Q: The target is a YtzH-like protein from Bacillaceae: MQLNYRDQLMLLKDILSEHESECCGSVAEYEQLERLIRSLMANAEVNDQLKQSLETIYTYCQNGKNSSDITDFIASHKGQLTQWLEDINALS

The starting binder is a nanobody: QLQLVESGGGLVQAGGSLRLSCTASGSPAGMGWFRQGPGKEREFVAYINWKSGSTYYADSVKGRFTISRDNAKNTLYLQMNSLKSEDTAVYYCAAREPYSITFSVWGKGTRVTVSS

A model of the two together, with the target as the first chain:
């Protein structure tokens, strides 16, 4: 069964919250986030303001995936993670 | 690989309670409940992250339904309280496998009928 965009946003929030609270991640998790974001960006029901936030989160995922120390990378982005989660909640 | 078996469906009077169970044969990244009422599309009910225990609920069930897990038994639960006729549906257990962006594994469903 294919998920609608609200279910995909729920999964995106779930994974970002895990990064914010535990500062643990992996290349595989970043690749999963990238796939979720691409799917959401392609969905016409997702508003343009939310897509702008998604683009920024996509860049975070690419930088994190390629970082030398993912744990430190996530820790340095805790404030942004909090803000992105608030933005997703407000705009969805 | 990962397989899901639901149980606990049945007939219950409005205002009553029912508990659904779903046993997983493997290690999901998260699990949830979806439902499909008569003539309706399948809809999200509740989700729990298997690692963190974080929960998410559809607005229509918030305050009435509680999702939980027992890691020792690898079992997902849905406690449904204050049931209404609109909760009548086939309830599906679903799991997200590691590195999947979708719910890739589904149970066969268990029927819940709420009578007035």
């Amino acid at each position: 069964m294919q998920l609608n965009y609200r279910d995909q946003l729920m999964l995106l929030k779930d994974i970002l919250s895990e990064h914010e609270s535990e500062c643990c991640g992996s290349v595989a998790e970043y690749e999963q986030l990238e796939r979720l974001i691409r799917s959401l960006m392609a969905n016409a029901e997702v508003n343009d303001q939310l897509k702008q936030s998604l683009e920024t989160i996509y860049t975070y995922c690419q930088n994190g995936k390629n970082s030398s120390d993912i744990t430190d990378f996530i820790a340095s982005h805790k404030g942004q993670l909090t803000q992105w989660l608030e933005d997703i909640n407000a705009l969805s | 690989q990962l397989q899901l078996v639901e149980s606990g469906g049945g007939l219950v009077q409005a205002g009553g309670s029912l508990r659904l169970s779903c046993t997983a044969s493997g290690s999901p990244a998260g699990m949830g409940w979806f439902r499909q009422g008569p003539g309706k599309e399948r809809e999200f009910v509740a989700y729990i992250n298997w690692k963190s225990g974080s929960t998410y609920y559809a607005d229509s069930v918030k305050g009435r339904f509680t999702i939980s897990r027992d890691n020792a038994k690898n079992t997902l639960y849905l406690q449904m309280n204050s049931l209404k006729s609109e909760d009548t549906a086939v309830y599906y257990c679903a799991a997200r496998e590691p590195y999947s962006i979708t719910f890739s594994v589904w149970g066969k469903g268990t029927r819940v009928t709420v009578s007035s």

A: All structures and binding outcomes here are computer predictions, not measurements.

Q: Numbering each chain sequentially, how does the binder substitution S52E alter the interaction with the target?

A: The predicted interaction is diminished, so the starting design remains the running best. S52 only grazes target E22, and with glutamate there the binder cannot be placed reliably. A negative charge beside the acidic E22 may be repelled.

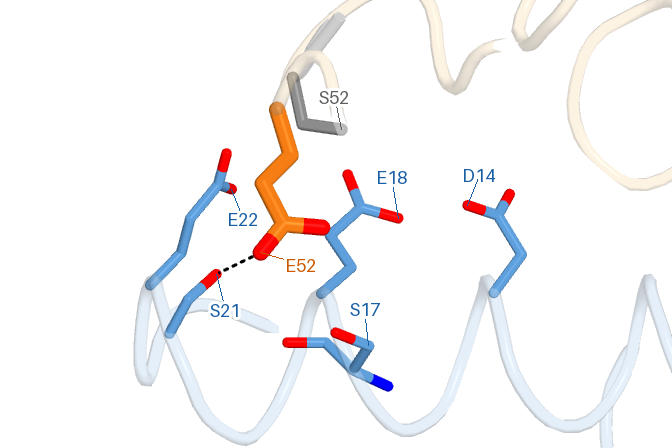
S52E near target D14, E18 and E22, with the old side chain gray, the new one orange and target residues blue. In every panel, a dashed line is a polar contact in that particular model; the discussion ignores those that don't recur across predictions.

Q: Does Y47F make the binder–target association less stable?

A: Yes, it is predicted to become far less stable. Binder Y47 rests against target M10 and L11 and hydrogen-bonds to D14, while the variant has no dependable binding arrangement. Phenylalanine lacks only the hydroxyl, which suggests that the bond to D14 matters greatly.

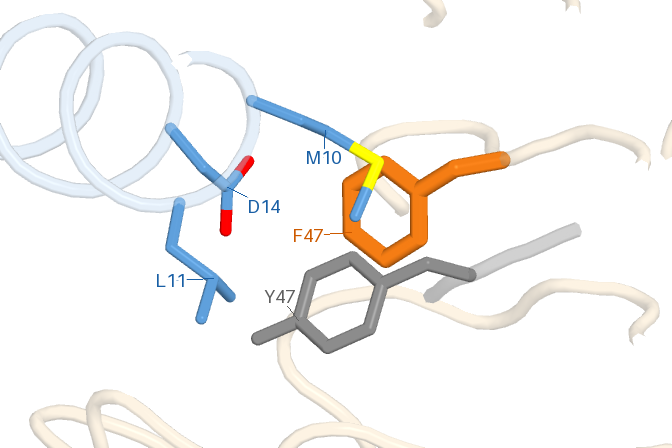
Y47F with target M10, L11 and D14.

Q: Should I expect N49R to leave binding intact, or change it?

A: Expect a change for the worse. Binder N49 lies against target D14 and hydrogen-bonds to it, and arginine leaves the complex poorly defined. Although its charge could suit this acidic patch, arginine may be too long for the space.

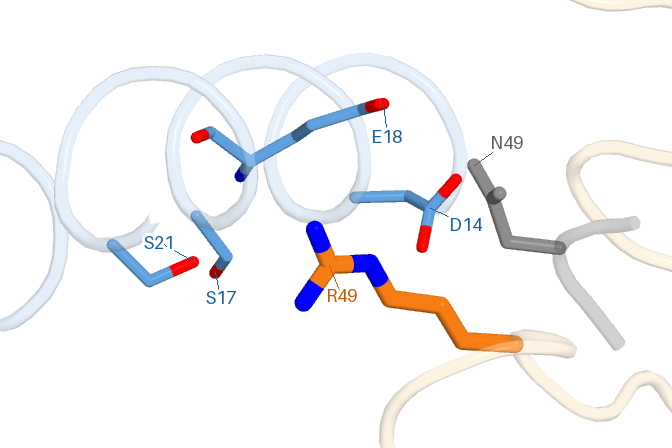
N49R with target D14, S17, E18 and S21.

Q: How does S54I alter the interaction?

A: The modelled interaction is enhanced, making this the running best. Binder S54 has no consistent target contact, whereas isoleucine brushes target S17. Elsewhere, binder R96 gains a salt bridge to target E18, and binder I101 a backbone hydrogen bond to target Q32. The benefit may come from a subtle reseating of the binder.

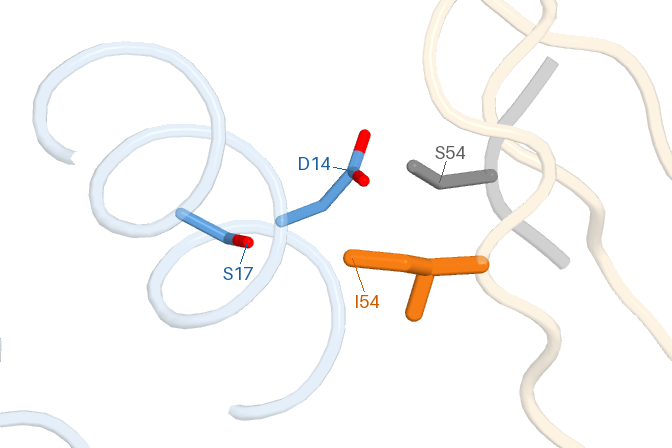
S54I with target D14 and S17.

Q: Does I101V make the association less stable?

A: No, predicted stability rises, and the substitution is kept. Both side chains nestle against target I15, Q32, L33 and L36, with the same backbone hydrogen bond to Q32. The contacts do not explain the gain, though the smaller valine may fit more comfortably.

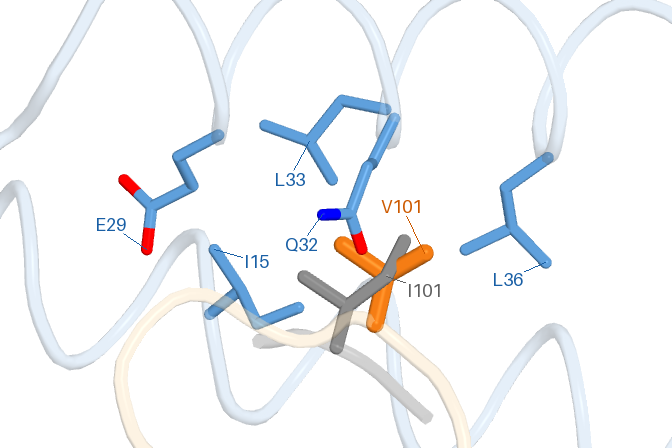
I101V with target I15, Q32, L33 and L36.

Q: Should I expect Y47V to preserve binding, or change it?

A: Expect it to become much worse. Tyrosine's contacts with target M10, L11 and D14 give way to a complex with no reliable geometry. Valine is probably too short to replace the ring and, like phenylalanine, has no hydroxyl to offer D14.

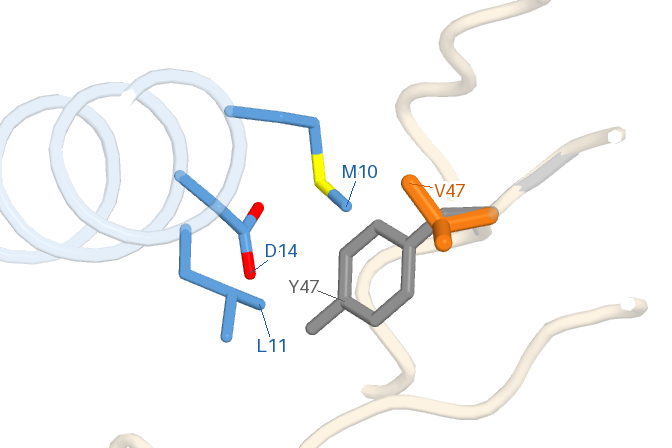
Y47V laid onto the earlier design's pose, with target M10, L11 and D14.

Q: How do N49S and R96V together alter the interaction?

A: The predicted interaction is greatly diminished. In the running best, N49 hydrogen-bonds to target D14 and E18, and R96 forms salt bridges with both. The variant cannot be positioned with confidence. Depriving these acids of their partners is a likely cause, but this round cannot separate the two substitutions.

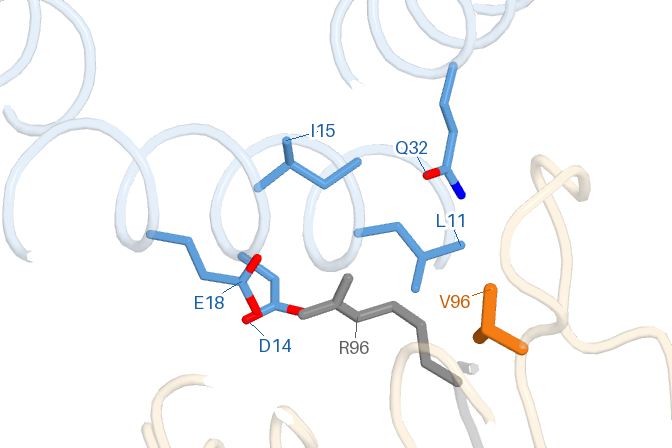
R96V with target L11, D14, I15 and E18.

Q: Does Y56L make the association less stable?

A: Yes, the computed association is much less stable. Binder Y56 lies across target M10, K13 and D14, and with leucine no convincing arrangement emerges. A broad, flat ring probably covers this stretch of helix better than a shorter, branched side chain.

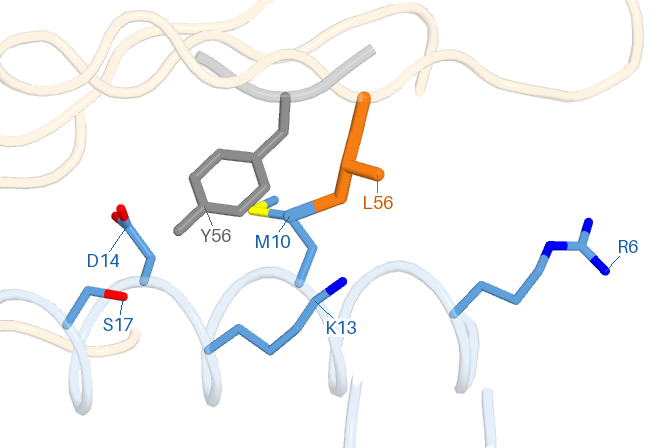
Y56L with target M10, K13 and D14.

Q: Should I expect T102W to leave binding intact?

A: Yes, predicted binding is about the same, and the running best keeps T102. Threonine only skims target L3 and L11, while tryptophan settles against L3 and L36. Added hydrophobic contact brings no evident benefit here.

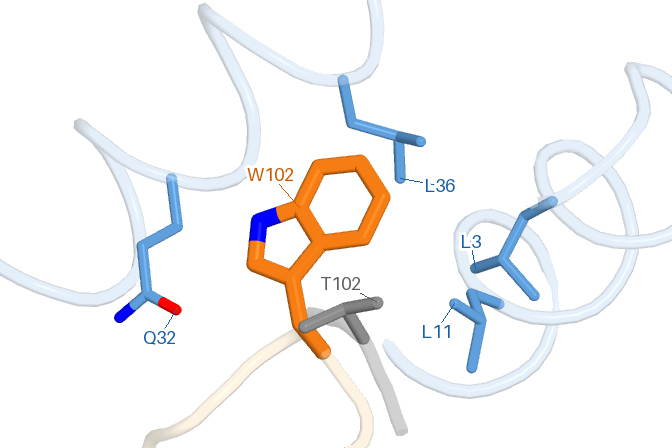
T102W with target L3, L11 and L36.

Q: What does F103L do to the interaction?

A: It enhances the predicted interaction and joins the running best. Phenylalanine contacts target L3, M10 and L11, and leucine retains L3 and L11. Binder Y99 also loses its contacts with target S26 and E29. These losses do not explain an improvement, but the more flexible leucine may mesh better with the target's leucines.

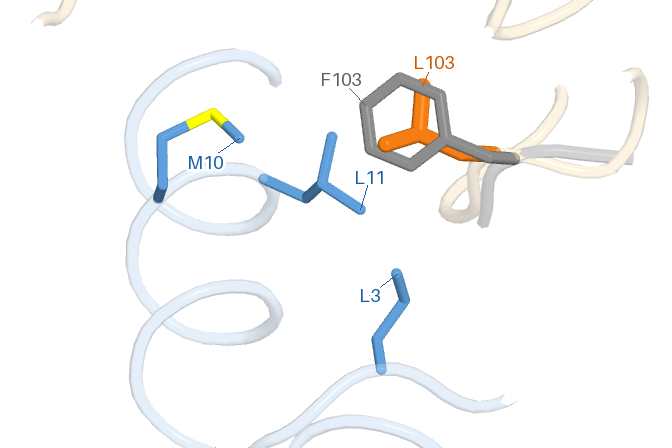
F103L with target L3, M10 and L11.

Q: Do Y99G and S100V together make the association less stable?

A: No, the modelled association becomes more stable, and both are carried forward. Position 99 keeps its backbone hydrogen bond to target Q32, which needs no side chain, and position 100 still only grazes target I15 and Q32. Binder Y47 loses its packing against target L11, as does binder Y56 against target D14. The contacts offer no clear reason for the gain, and neither substitution can be credited alone.

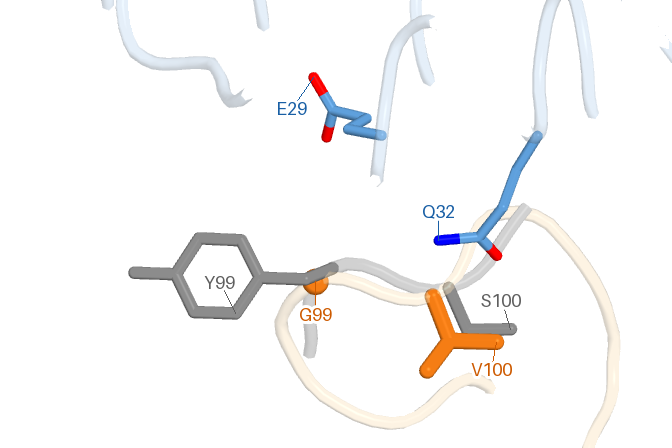
Y99G and S100V with target E29 and Q32.

Q: Should I expect V100L to leave binding intact, or change it?

A: Expect it to stay about the same, so V100 is retained. Either residue makes only glancing contact with target I15 and Q32, which probably leaves the extra carbon little to do.

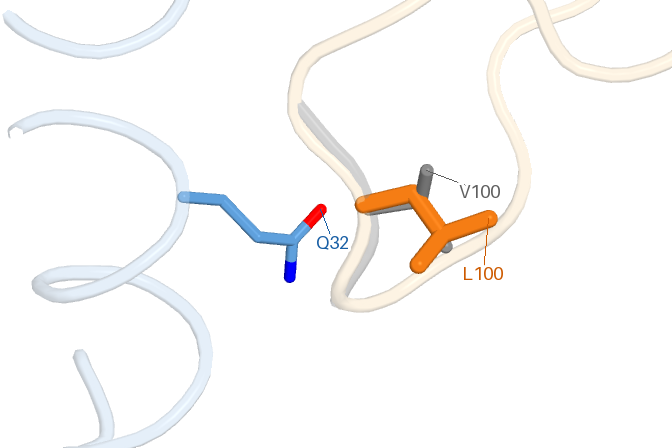
V100L with target Q32.

Q: How does pairing K51Y with L103V alter the interaction?

A: The computed interaction is diminished. Binder K51 forms a salt bridge with target E22, whereas tyrosine finds no lasting contact. At binder position 103, valine still reaches target L3 but no longer L11. New packing of binder N49 against target E18 and binder Y56 against target D14 does not compensate. The lost charge, the shorter reach or both could be responsible.

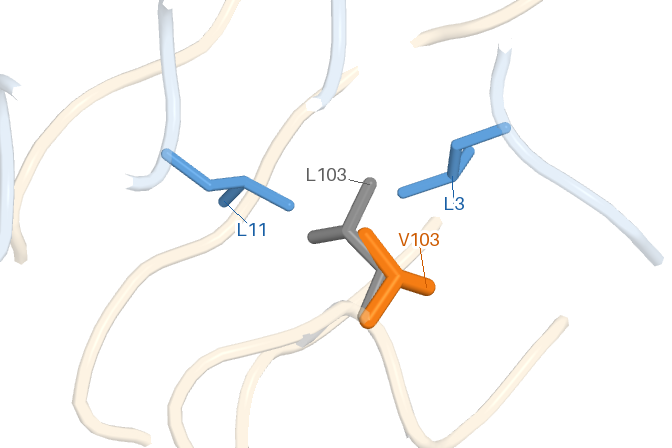
L103V with target L3 and L11.

Q: Does V101T make the association less stable?

A: Yes, predicted stability falls. Threonine keeps valine's contacts with target I15, Q32 and L33, including the backbone hydrogen bond. Binder Y47 regains target L11, while binder R96 loses target I15. Since the two side chains are similar in shape, the cost may lie in placing a hydroxyl against a largely hydrophobic patch.

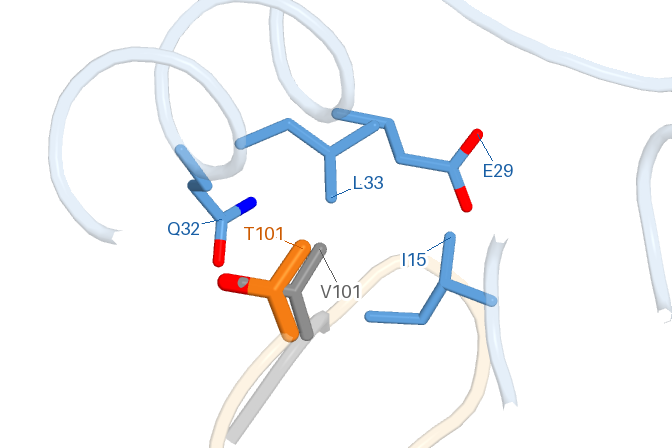
V101T with target I15, Q32 and L33.

Q: Should I expect V101W to preserve binding, or change it?

A: Expect a large change for the worse. Tryptophan retains valine's contacts and adds target E29, but binder R96 again loses its contact with target I15. The bulky ring may crowd the site and disturb its neighbours.

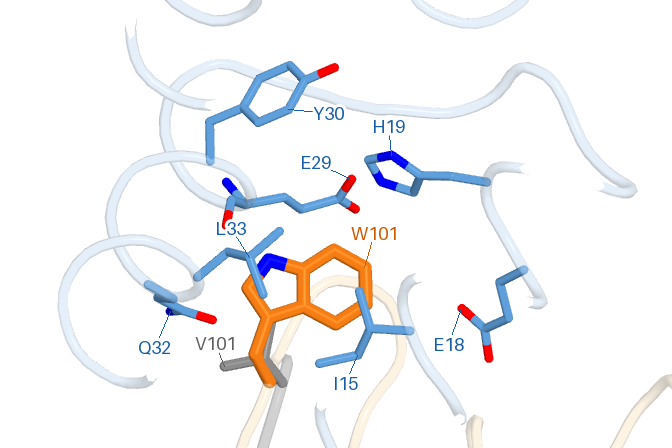
V101W with target I15, E29, Q32 and L33.

Q: How does V101L alter the interaction?

A: The predicted interaction is diminished, and V101 stays. Like tryptophan, leucine adds target E29 to valine's contacts, while binder R96 parts from target I15. With isoleucine also ranking below valine, the site appears to prefer a compact, nonpolar side chain.

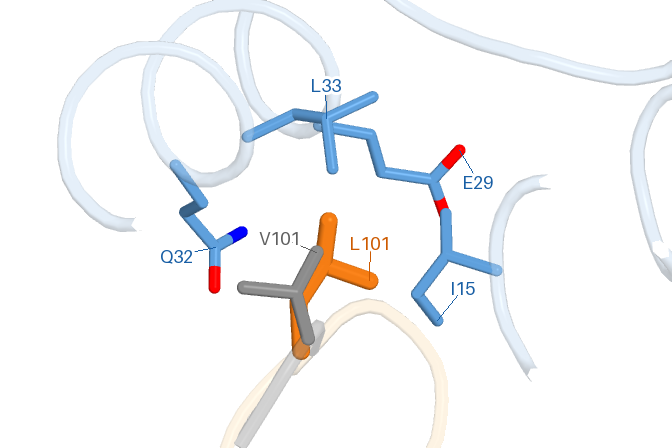
V101L with target I15, E29, Q32 and L33.

Q: Do R96A and G99D together make the association less stable?

A: Yes, it is predicted to be far less stable. Binder R96 pairs with target D14 and E18 and leans on I15, while binder G99 bonds through its backbone to target Q32. The variant has no trustworthy placement. Removing a positive charge and adding a negative one plausibly both suit this acidic surface poorly, though their separate effects are unknown.

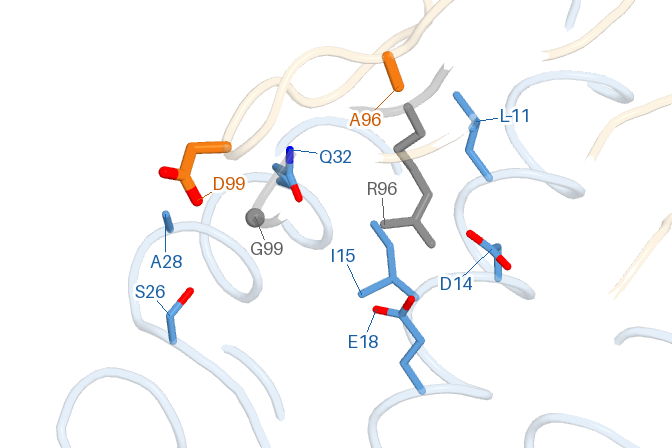
R96A and G99D with target D14, I15, E18 and Q32.

Q: Should I expect Y47N with Y56W to leave binding intact, or change it?

A: Expect much weaker binding. Asparagine keeps the contact with target M10 and the hydrogen bond to D14, but no longer packs against D14. Tryptophan keeps target K13 and trades M10 for L85. Binder F34 also loses target L3, and binder K51 its salt bridge to target E22. The pair may shift the whole binder, but neither substitution can be singled out.

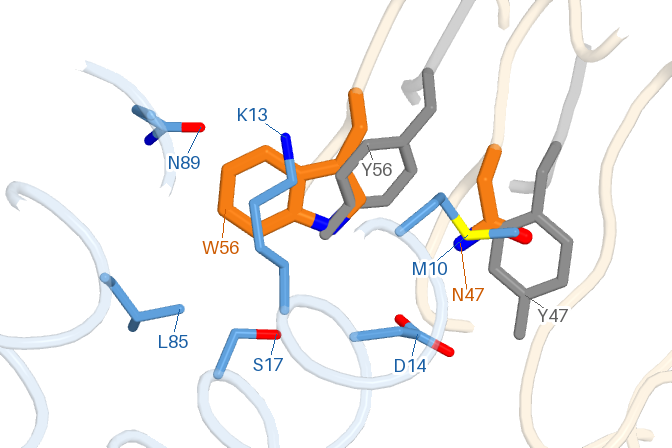
Y47N and Y56W with target M10, K13, D14 and L85.

Q: Which design is best overall?

A: The one carrying S54I, Y99G, S100V, I101V and F103L. It is predicted to bind far better than the start, with a confidently modelled interface.

Its sequence is: QLQLVESGGGLVQAGGSLRLSCTASGSPAGMGWFRQGPGKEREFVAYINWKSGITYYADSVKGRFTISRDNAKNTLYLQMNSLKSEDTAVYYCAAREPGVVTLSVWGKGTRVTVSS

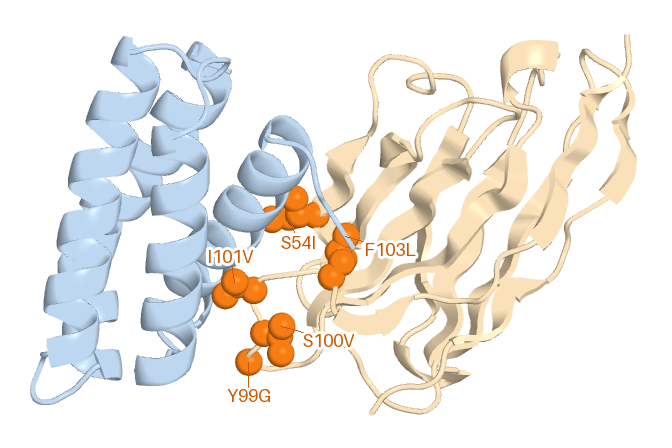
The whole final complex, with the target pale blue, the binder pale orange and side chains that differ from the start as orange spheres.

Q: What does this target want from a binder?

A: The predictions favor polar and positively charged partners for the target's helical acids, D14, E18 and E22. On the binder, Y47 offers its hydroxyl to the first, N49 and R96 engage the first two, and K51 pairs with the third. The case for R96 and K51 rests on their contacts and on paired substitutions.

Around these, the predictions favor well-sized packing groups: tyrosine at 56 against target M10 and K13, valine at 101 against target I15, Q32 and L33, and leucine at 103 against target L3 and L11. The binder's backbone at 99 and 101 holds target Q32, while positions 100 and 102 tolerate the larger residues tried. Binder F34, R42, F44 and W106 cover the target's N-terminal stretch, though no round varies them.

The predictions argue against replacing the binder's tyrosines at 47 and 56, removing its positive charges near the target's acids, placing glutamate at 52 or arginine at 49, and making 101 larger or more polar than valine.